# Recognition of a DUF6881 protein by an antibody Fv

The starting design was an antibody Fv modelled against a DUF6881 domain-containing protein from Pseudomonadota, possibly one domain of a larger chain.

Target: MNYIKVKWVHNFTDEPVWLYSELNDSREETRKVEIFPDGSYCYAYDEKSSGTTLLSITPLPTLEEIAEDPQFLPEEIQIGEFEEAWAKAVSG

Starting design: VH: EVQLVESGPGLVQPSQSLSITCTVSGFSLSYHDVHWVRQSPGKGLEWLGVIDQYSATLYNAAFISRLSITKDNSKSQVFFKMNSLQPNDTAVYYCDRINHFLRALAYWGQGTLVTVSA VL: DVLMTQSPLSLPVSLGDQASISCRSSQTLLDSRGFSFLEWYLQKPGQSPKLLIYKISKRAYGVPDRFSGSGSGTDFTLKISRVEAEDLGVYYCFQRDGTSATFGGGTKLEIK

A model of the two together, with the target as the first chain:
């Protein structure tokens, strides 16, 4: 499993500002956390979700491709940082 | 960086077939769909079809009888073939790709002009 | 298939005017979660089309805030609050619903 987070820089009120992804070896998203401008956390895994958050139905692009649009600031993270965001999302 | 480059014949005789190759770089065709769009003086932009990551296709109903899209993932190439060209098929042909987060056609090739002689 | 009808086909303006472009679909544009994939593209002379607006109202990166998209159901509008010379060109609305994809006929924004 690989873990990434993406900061999405925008002024919308209804799109996430952080996107966390757990990826398998094929870069398919197996868990997701989205953090919204109001500070709410939403999640998706399997066929379950909260709010408007859904797993990607296609593999995630590379960090290099994500960063081609300056709105998106991706980085690789460790499982601990992902699990912290996940715990907040599922406990809310 | 994500790039798409169209390569086509330029000039085609009436009733002949058109073949265009879209060569991609900066991404894998195993993970991304490629769309085809043309722009003609009379009709503006027309969506023609898409080939998905699994090579399944969906075509514009107006073109389905004469359009075939295939690909070779190992060559990073998508192949567009359209039969029975007529002068009103004169257009700039584009291959395009959706940006994952925007879910919109954010990546366009430069286009290739195809002229069908009268 | 979904038909997309734009009006007007030609929109002559003076610089600094407000411009409004309408796009209507032959059927409601909603996915299973109630979201619409309605987009606006601008094509300037000699250039490939460029994404302007996605998800009805979201400006793409670098698009000035004088552009705004709105609408729901079958009726959608693109507004430009103060037209500048760089805004001239042809505007297209676009829909995708998983079984079809359709551009509107285009609206040419041009100087009076």
């Amino acid at each position: 499993m690989n873990y990434i987070k993406v900061k999405w820089v925008h002024n919308f009120t209804d799109e996430p500002v952080w996107l966390y992804s757990e990826l398998n070896d094929s870069r398919e998203e197996t868990r997701k956390v989205e953090i919204f401008p109001d500070g709410s956390y939403c999640y998706a895994y399997d066929e379950k979700s909260s709010g408007t958050t859904l797993l990607s139905i296609t593999p995630l692009p590379t960090l290099e491709e994500i960063a081609e649009d300056p709105q998106f600031l991706p980085e690789e993270i460790q499982i601990g940082e992902f699990e912290e965001a996940w715990a907040k999302a599922v406990s809310g | 960086e994500v790039q798409l480059v169209e390569s086509g014949p330029g000039l085609v005789q009436p009733s002949q077939s058109l073949s265009i190759t879209c060569t991609v770089s900066g991404f894998s065709l195993s993970y991304h769909d490629v769309h085809w769009v043309r722009q003609s003086p009379g009709k503006g932009l027309e969506w023609l079809g898409v080939i998905d990551q699994y090579s399944a296709t969906l075509y514009n109903a107006a073109f389905i009888s004469r359009l075939s899209i295939t690909k070779d993932n190992s060559k990073s190439q998508v192949f567009f073939k359209m039969n029975s060209l007529q002068p009103n098929d004169t257009a700039v042909y584009y291959c395009d790709r959706i940006n994952h987060f925007l879910r919109a056609l954010a990546y366009w090739g430069q286009g290739t002009l195809v002229t069908v002689s009268a | 298939d979904v038909l997309m009808t734009q009006s007007p086909l030609s929109l002559p303006v003076s610089l600094g005017d407000q411009a409004s472009i309408s796009c209507r679909s032959s059927q409601t544009l909603l996915d299973s979660r109630g979201f619409s994939f309605l987009e606006w593209y601008l094509q300037k002379p000699g250039q490939s089309p460029k994404l302007l607006i996605y998800k009805i109202s979201k400006r793409a990166y670098g698009v000035p805030d004088r552009f705004s998209g709105s609408g729901s159901g079958t009726d959608f509008t693109l507004k430009i609050s103060r037209v500048e010379a760089e805004d001239l060109g042809v505007y297209y609305c676009f829909q995708r619903d998983g079984t079809s994809a359709t551009f509107g006929g285009g609206t040419k924004l041009e100087i009076k």

Binder residues are marked HC (heavy chain) or LC (light chain), and unmarked residues belong to the target. Numbering is sequential along each chain. All structures and binding effects came from computer prediction, not from measurement.

In CDR-H3, HC Phe101 rested against the hydrophobic Leu19, Ile66 and Phe72, flanked by HC His100 on Leu60 and Pro61 and HC Leu102 on Phe72. HC Arg97 paired with Glu65, and HC Tyr31 lay on Pro59. CDR-L1 met Thr52 and Leu54, while CDR-L2 reached Phe12, the acidic Asp14 and Glu15, and Pro70 and Gln71. This design served as the first lead.

## Round 1

HC G26N/R97H with LC Y54I sharply reduced predicted binding. HC Arg97 had formed a salt bridge with Glu65, which a shorter, mostly neutral histidine would struggle to replace. HC Gly26 had only grazed Glu65, and the framework residue LC Tyr54 had brushed Trp8 and Phe12. The variant could not be placed reliably, so the cause remained uncertain.

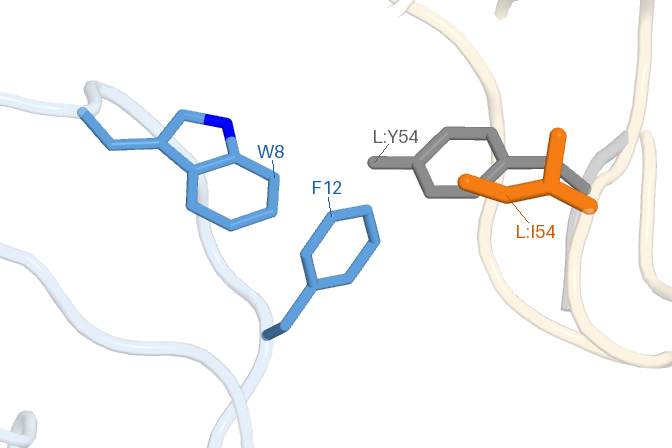
LC Y54I near Trp8 and Phe12, overlaid on the earlier pose, with the old side chain gray, the new one orange and target residues blue. Here and below, any dashes link polar atoms that lie close in one sampled model; the description keeps to bonds found in a majority of the models.

## Round 2

With HC Y107H and LC R33Y/K58S, the Fv was predicted to bind far more weakly. LC Lys58 had lain against Phe12 and formed salt bridges with Asp14 and Glu15, and serine offers neither that reach nor that charge. This was a plausible cause, although no dependable pose emerged. The edits also replaced LC Arg33, on Leu54, and HC Tyr107, loosely beside Glu65 and Glu68.

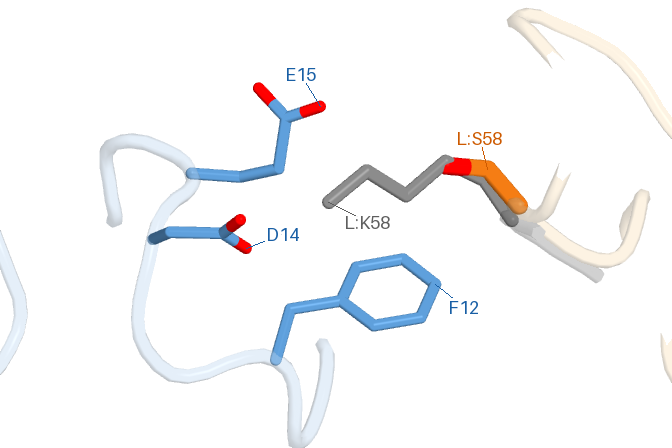
LC K58S with Phe12, Asp14 and Glu15.

## Round 3

Predicted binding fell steeply after HC R97E and LC Y54W/R59K. Glutamate at HC 97 put a negative charge where arginine had paired with Glu65, suggesting repulsion. Tryptophan added bulk at LC 54, whereas LC 59, at the fringe of Phe12, kept its charge. Without a credible pose, these effects could not be separated.

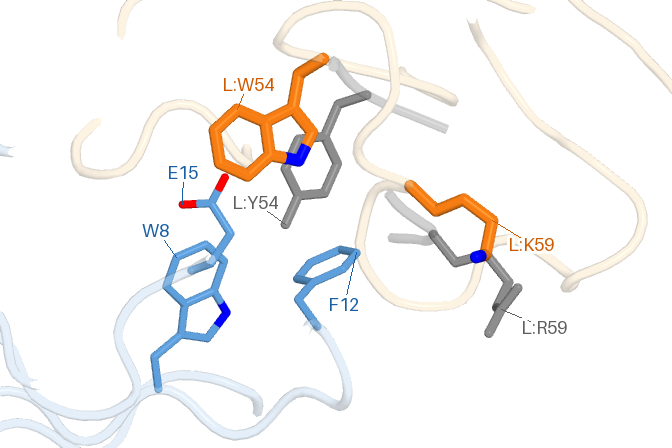
LC Y54W/R59K with Trp8, Phe12 and Glu15.

## Round 4

HC F101P/L102V with LC Y54M also greatly reduced predicted binding. The HC edits shrank the side chains covering Leu19, Ile66 and Phe72, and proline may have constrained CDR-H3 as well. Methionine removed the ring near Trp8 and Phe12. The complex was too uncertain to show new contacts.

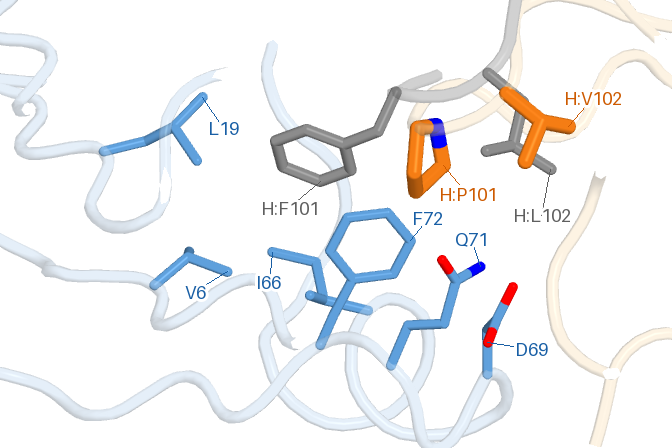
HC F101P/L102V, overlaid on the earlier pose, with Leu19, Ile66 and Phe72.

## Round 5

HC F101D with LC Y61S left predicted binding essentially unchanged, and the current lead stayed. The Fv, however, sat differently. HC Asp101 lay away from the hydrophobic patch, just brushing Gly51 and Thr52, and LC Ser61 had no lasting contact where tyrosine had covered Pro70 and Gln71. The tie therefore did not show that the original site tolerated a charge.

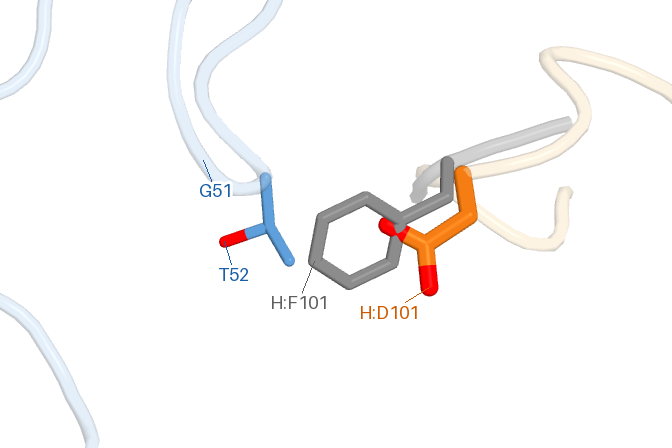
HC F101D with Gly51 and Thr52, the old binder overlaid on the new pose.

## Round 6

The combination of HC Y31F/F101I and LC R59Y was predicted to bind much more weakly. Isoleucine kept HC 101 hydrophobic, but its branched shape may have covered Leu19, Ile66 and Phe72 less well than a flat ring. HC 31 lost its hydroxyl near Pro59, and LC 59 lost its charge near Phe12. No reliable pose was available to test these explanations.

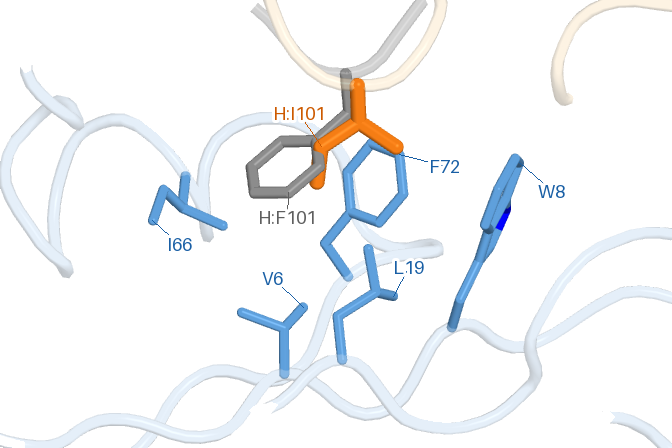
HC F101I with Val6, Trp8, Leu19, Ile66 and Phe72.

## Round 7

HC Y31N/L102A caused a large drop in predicted binding and left the pose unresolved. HC Tyr31 had rested on Pro59, a typical pairing of an aromatic face with a proline ring, and HC Leu102 on Phe72. Both replacements were smaller, so lost nonpolar surface was a reasonable inference.

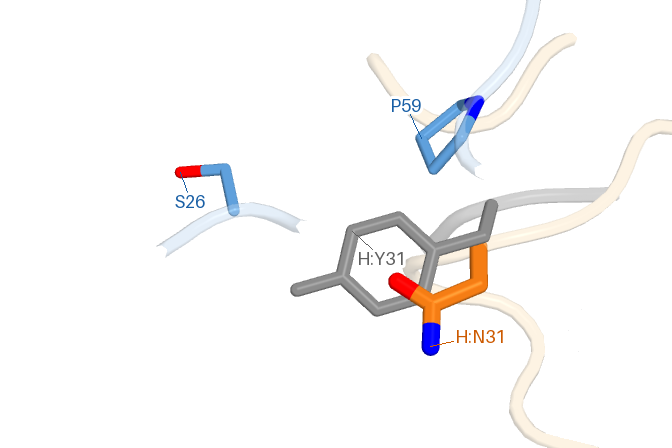
HC Y31N with Ser26 and Pro59.

## Round 8

HC Q53H/F101Y improved predicted binding and became the current lead. HC Tyr101 kept the contacts with Leu19, Ile66 and Phe72 and extended to Val6. In CDR-H2, HC His53 settled against Thr58 and Pro59, which glutamine had only skimmed. Elsewhere, HC Tyr31 reached Arg27 and HC Tyr54 hydrogen-bonded to Glu28. Both new rings appeared to fit more fully, but their contributions were not isolated.

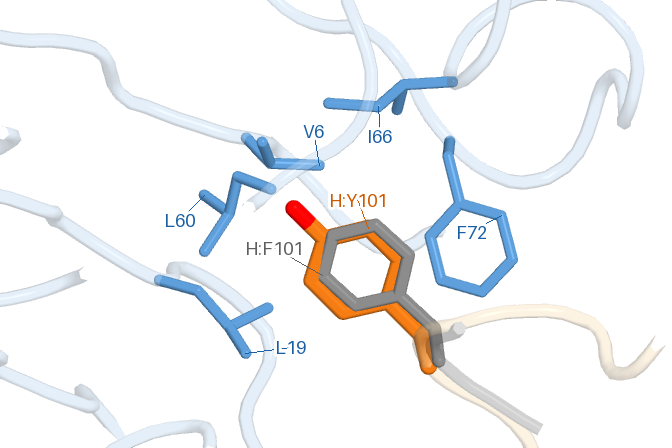
HC F101Y with Val6, Leu19, Leu60, Ile66 and Phe72.

## Round 9

Against the new lead, HC H100F/Y107D with LC Y61L greatly reduced predicted binding. HC Phe100 still lay on Leu60 and Pro61 and added Ser56, but it lacked histidine's capacity for hydrogen bonding. LC Leu61 retained Pro70 and lost Gln71. HC Asp107 made no persistent contact where tyrosine had grazed Asp69, and its charge may have been unwelcome near that acidic stretch.

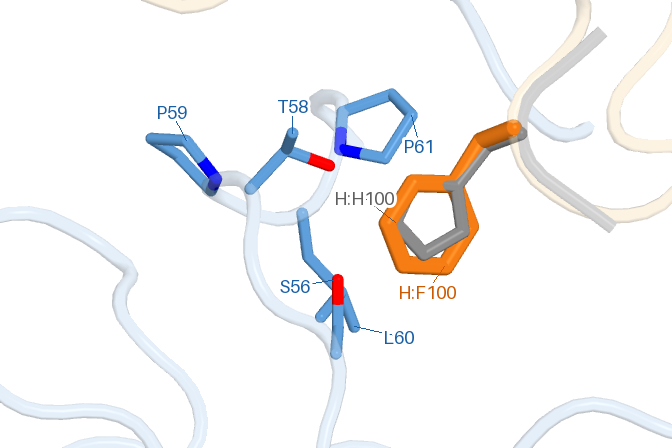
HC H100F with Ser56, Thr58, Leu60 and Pro61.

## Round 10

HC S28G/S30R/Y101R was predicted to bind far more weakly, with no trustworthy pose. Arginine replaced the ring on Val6, Leu19, Ile66 and Phe72, where burying a charge would probably be costly. In CDR-H1, glycine may have loosened the backbone that hydrogen-bonded to Glu65, while HC 30 gained bulk and charge near Pro59.

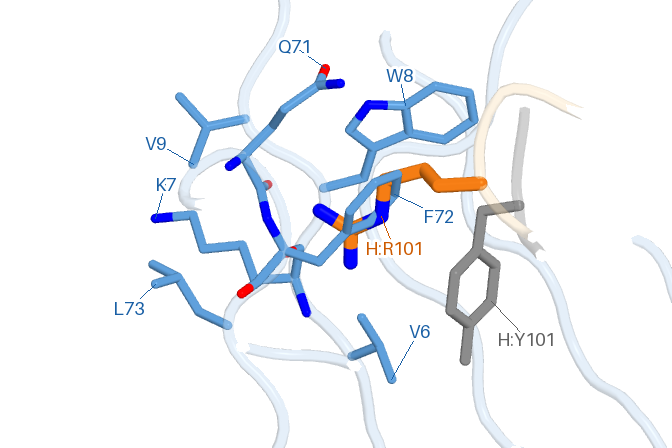
HC Y101R, overlaid on the earlier pose, with Val6, Trp8 and Phe72.

## Round 11

A large reduction in predicted binding followed HC Y101N/L102V. HC Asn101 hydrogen-bonded to the Ile66 backbone and still met Phe72, but gave up Val6 and Leu19. HC Val102 lost leucine's contacts with Trp8 and Phe72, CDR-H1 lost some packing, and HC Arg103 came near the like-charged Lys32. Gains from HC Arg97 to Glu65 and from HC Tyr107 to Glu68 apparently could not compensate.

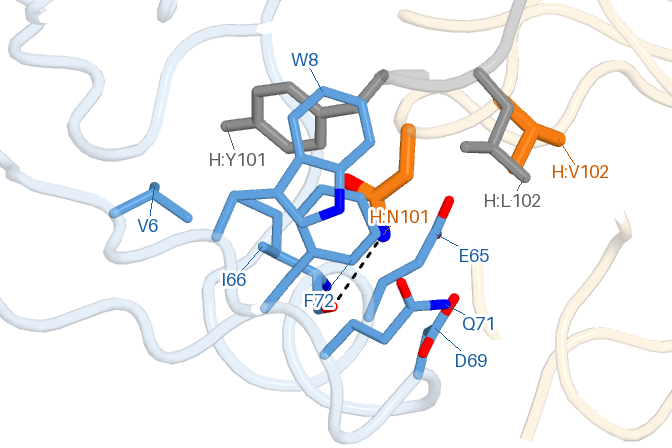
HC Y101N/L102V with Val6, Trp8, Ile66 and Phe72.

## Round 12

HC L102I with LC F37Y/A60R improved predicted binding, and all these edits passed into the current lead. The contacts did not explain the gain. HC Ile102 touched Trp8 and Phe72 more lightly than leucine had, and neither LC position engaged the target consistently before or after.

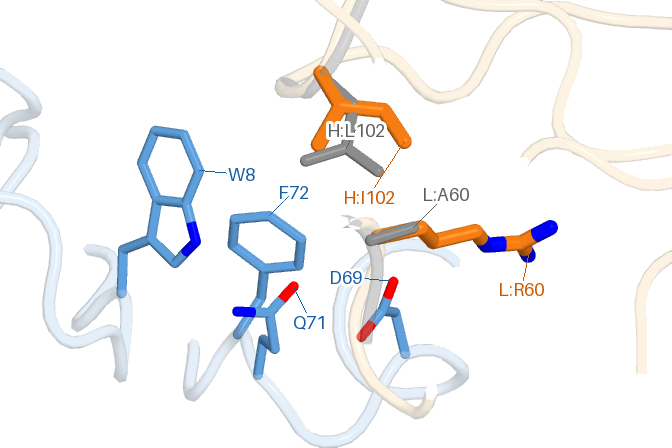
HC L102I and LC A60R with Trp8, Asp69, Gln71 and Phe72.

## Round 13

Predicted binding was much reduced by HC H100N/Y101N. HC His100 had combined a hydrogen bond to Thr58 with packing on Leu60 and Pro61, while HC Tyr101 had covered the hydrophobic patch. Asparagines can form hydrogen bonds but offer little nonpolar surface, which may explain why no convincing pose was found.

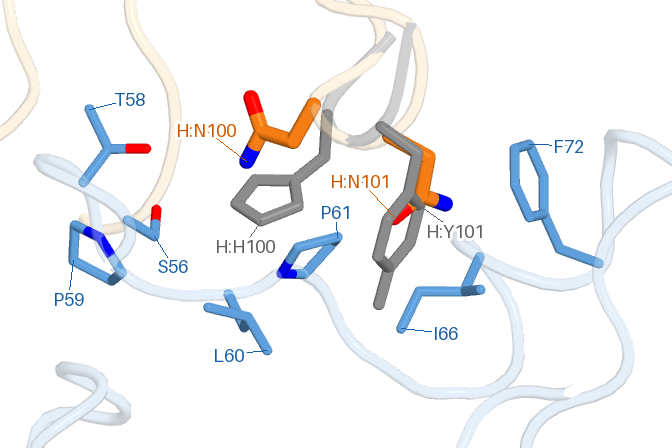
HC H100N/Y101N with Thr58, Leu60, Pro61, Ile66 and Phe72.

## Round 14

HC Y31F with LC R33L/F35Q left predicted binding about unchanged and was not carried forward. HC Phe31 kept Arg27 and Pro59 and added Thr62, suggesting that the hydroxyl was dispensable and that Y31F was not the main liability in round 6. In CDR-L1, LC Leu33 spanned Thr52 and Leu54, while LC Gln35 loosened the contact that phenylalanine had made with Thr52. Gains and losses may have cancelled.

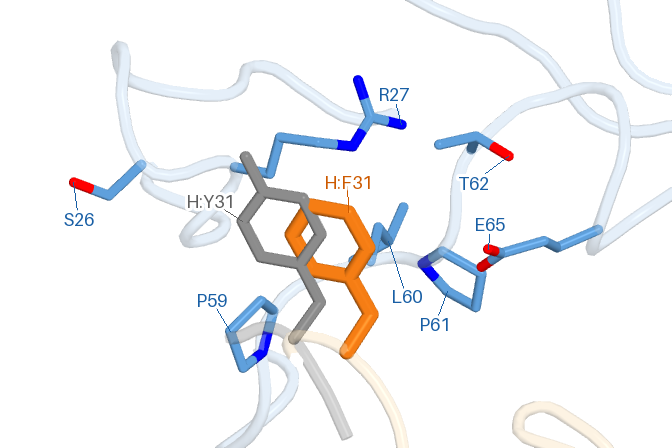
HC Y31F with Arg27, Pro59, Pro61 and Thr62.

## Round 15

With HC S28L and LC K58F/Y61M, predicted binding dropped markedly. LC Phe58 lay against Asp14 and Glu15 but could not form salt bridges, and the Phe12 contact disappeared. LC Met61 kept Gln71 but not Pro70, and HC 28 remained marginal to Glu65. LC Tyr54 gained a hydrogen bond to Glu15. As in round 2, the missing lysine was a likely, though unisolated, cause.

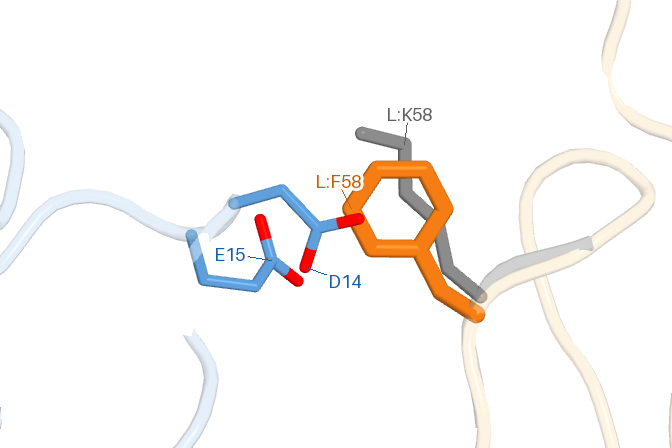
LC K58F with Asp14 and Glu15, the old binder overlaid on the new pose.

## Round 16

HC G26P with LC R33Y/G98D was predicted to bind more tightly and became the current lead. The edited positions explained little: HC Pro26 still only grazed Glu65, LC Tyr33 lay on Leu54 as arginine had, and LC Asp98 made no sustained contact. Elsewhere, HC Tyr31 spread onto Pro61 and Thr62, and LC Arg60 formed a salt bridge with Asp69, while HC Glu1 and HC Val2 lost backbone hydrogen bonds to Glu68. A small reseating may have helped. R33Y had also appeared in round 2, so that loss probably arose from its companions.

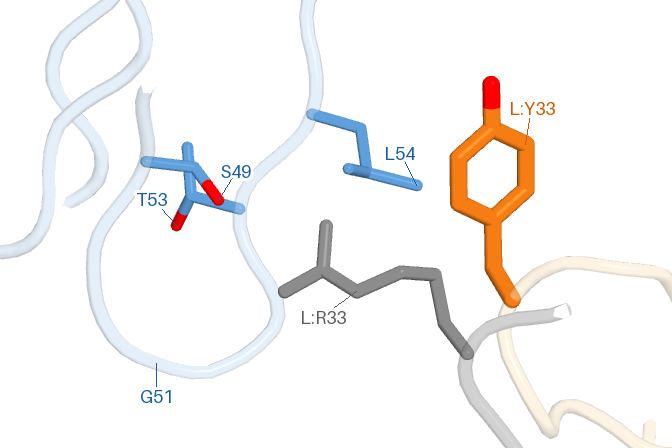
LC R33Y with Ser49, Gly51, Thr53 and Leu54.

## The resulting design

The best design was the lead from round 16, carrying HC G26P/Q53H/F101Y/L102I and LC R33Y/F37Y/A60R/G98D. It was predicted to bind far more tightly than the start, through a confidently modelled interface.

Final design: VH: EVQLVESGPGLVQPSQSLSITCTVSPFSLSYHDVHWVRQSPGKGLEWLGVIDHYSATLYNAAFISRLSITKDNSKSQVFFKMNSLQPNDTAVYYCDRINHYIRALAYWGQGTLVTVSA VL: DVLMTQSPLSLPVSLGDQASISCRSSQTLLDSYGFSYLEWYLQKPGQSPKLLIYKISKRRYGVPDRFSGSGSGTDFTLKISRVEAEDLGVYYCFQRDDTSATFGGGTKLEIK

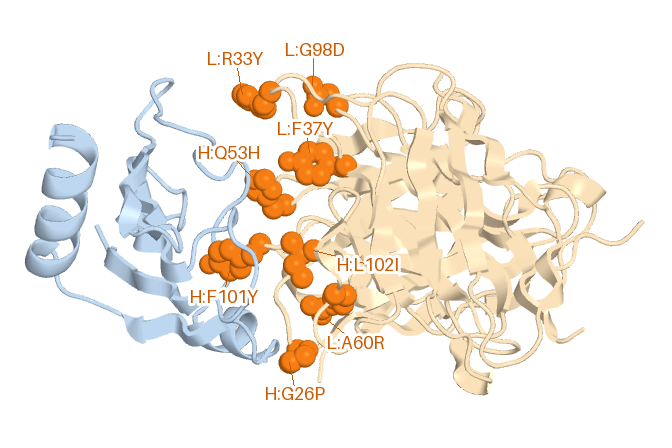
The whole final complex, with the target pale blue, the binder pale orange and side chains that differ from the start as orange spheres.

## What the target wanted from a binder

The predictions favored an aromatic ring at HC 101, with tyrosine covering Val6, Leu19, Ile66 and Phe72 in the best design. Along Thr58 to Thr62 they favored further rings: tyrosine or phenylalanine at HC 31, histidine at HC 53, and a histidine at HC 100 able both to pack and to hydrogen-bond.

Acidic loop residues were best met by positive side chains, with LC Lys55 at Glu15, LC Lys58 at Asp14 and Glu15, and LC Arg60 at Asp69. Glu65 ended up with hydrogen bonds from HC His32 and the HC Ser28 backbone. The predictions also supported keeping LC Tyr54 on Phe12, LC Tyr61 by Gln71 and HC Arg97, although the arginine's salt bridge did not persist. LC 33 appeared more permissive.

They argued against nonaromatic residues at HC 101, which accompanied either a large loss or a different pose, against shrinking HC 102 to valine or alanine, and against removing the charge at LC 58. Because every round combined edits, these preferences remained inferences.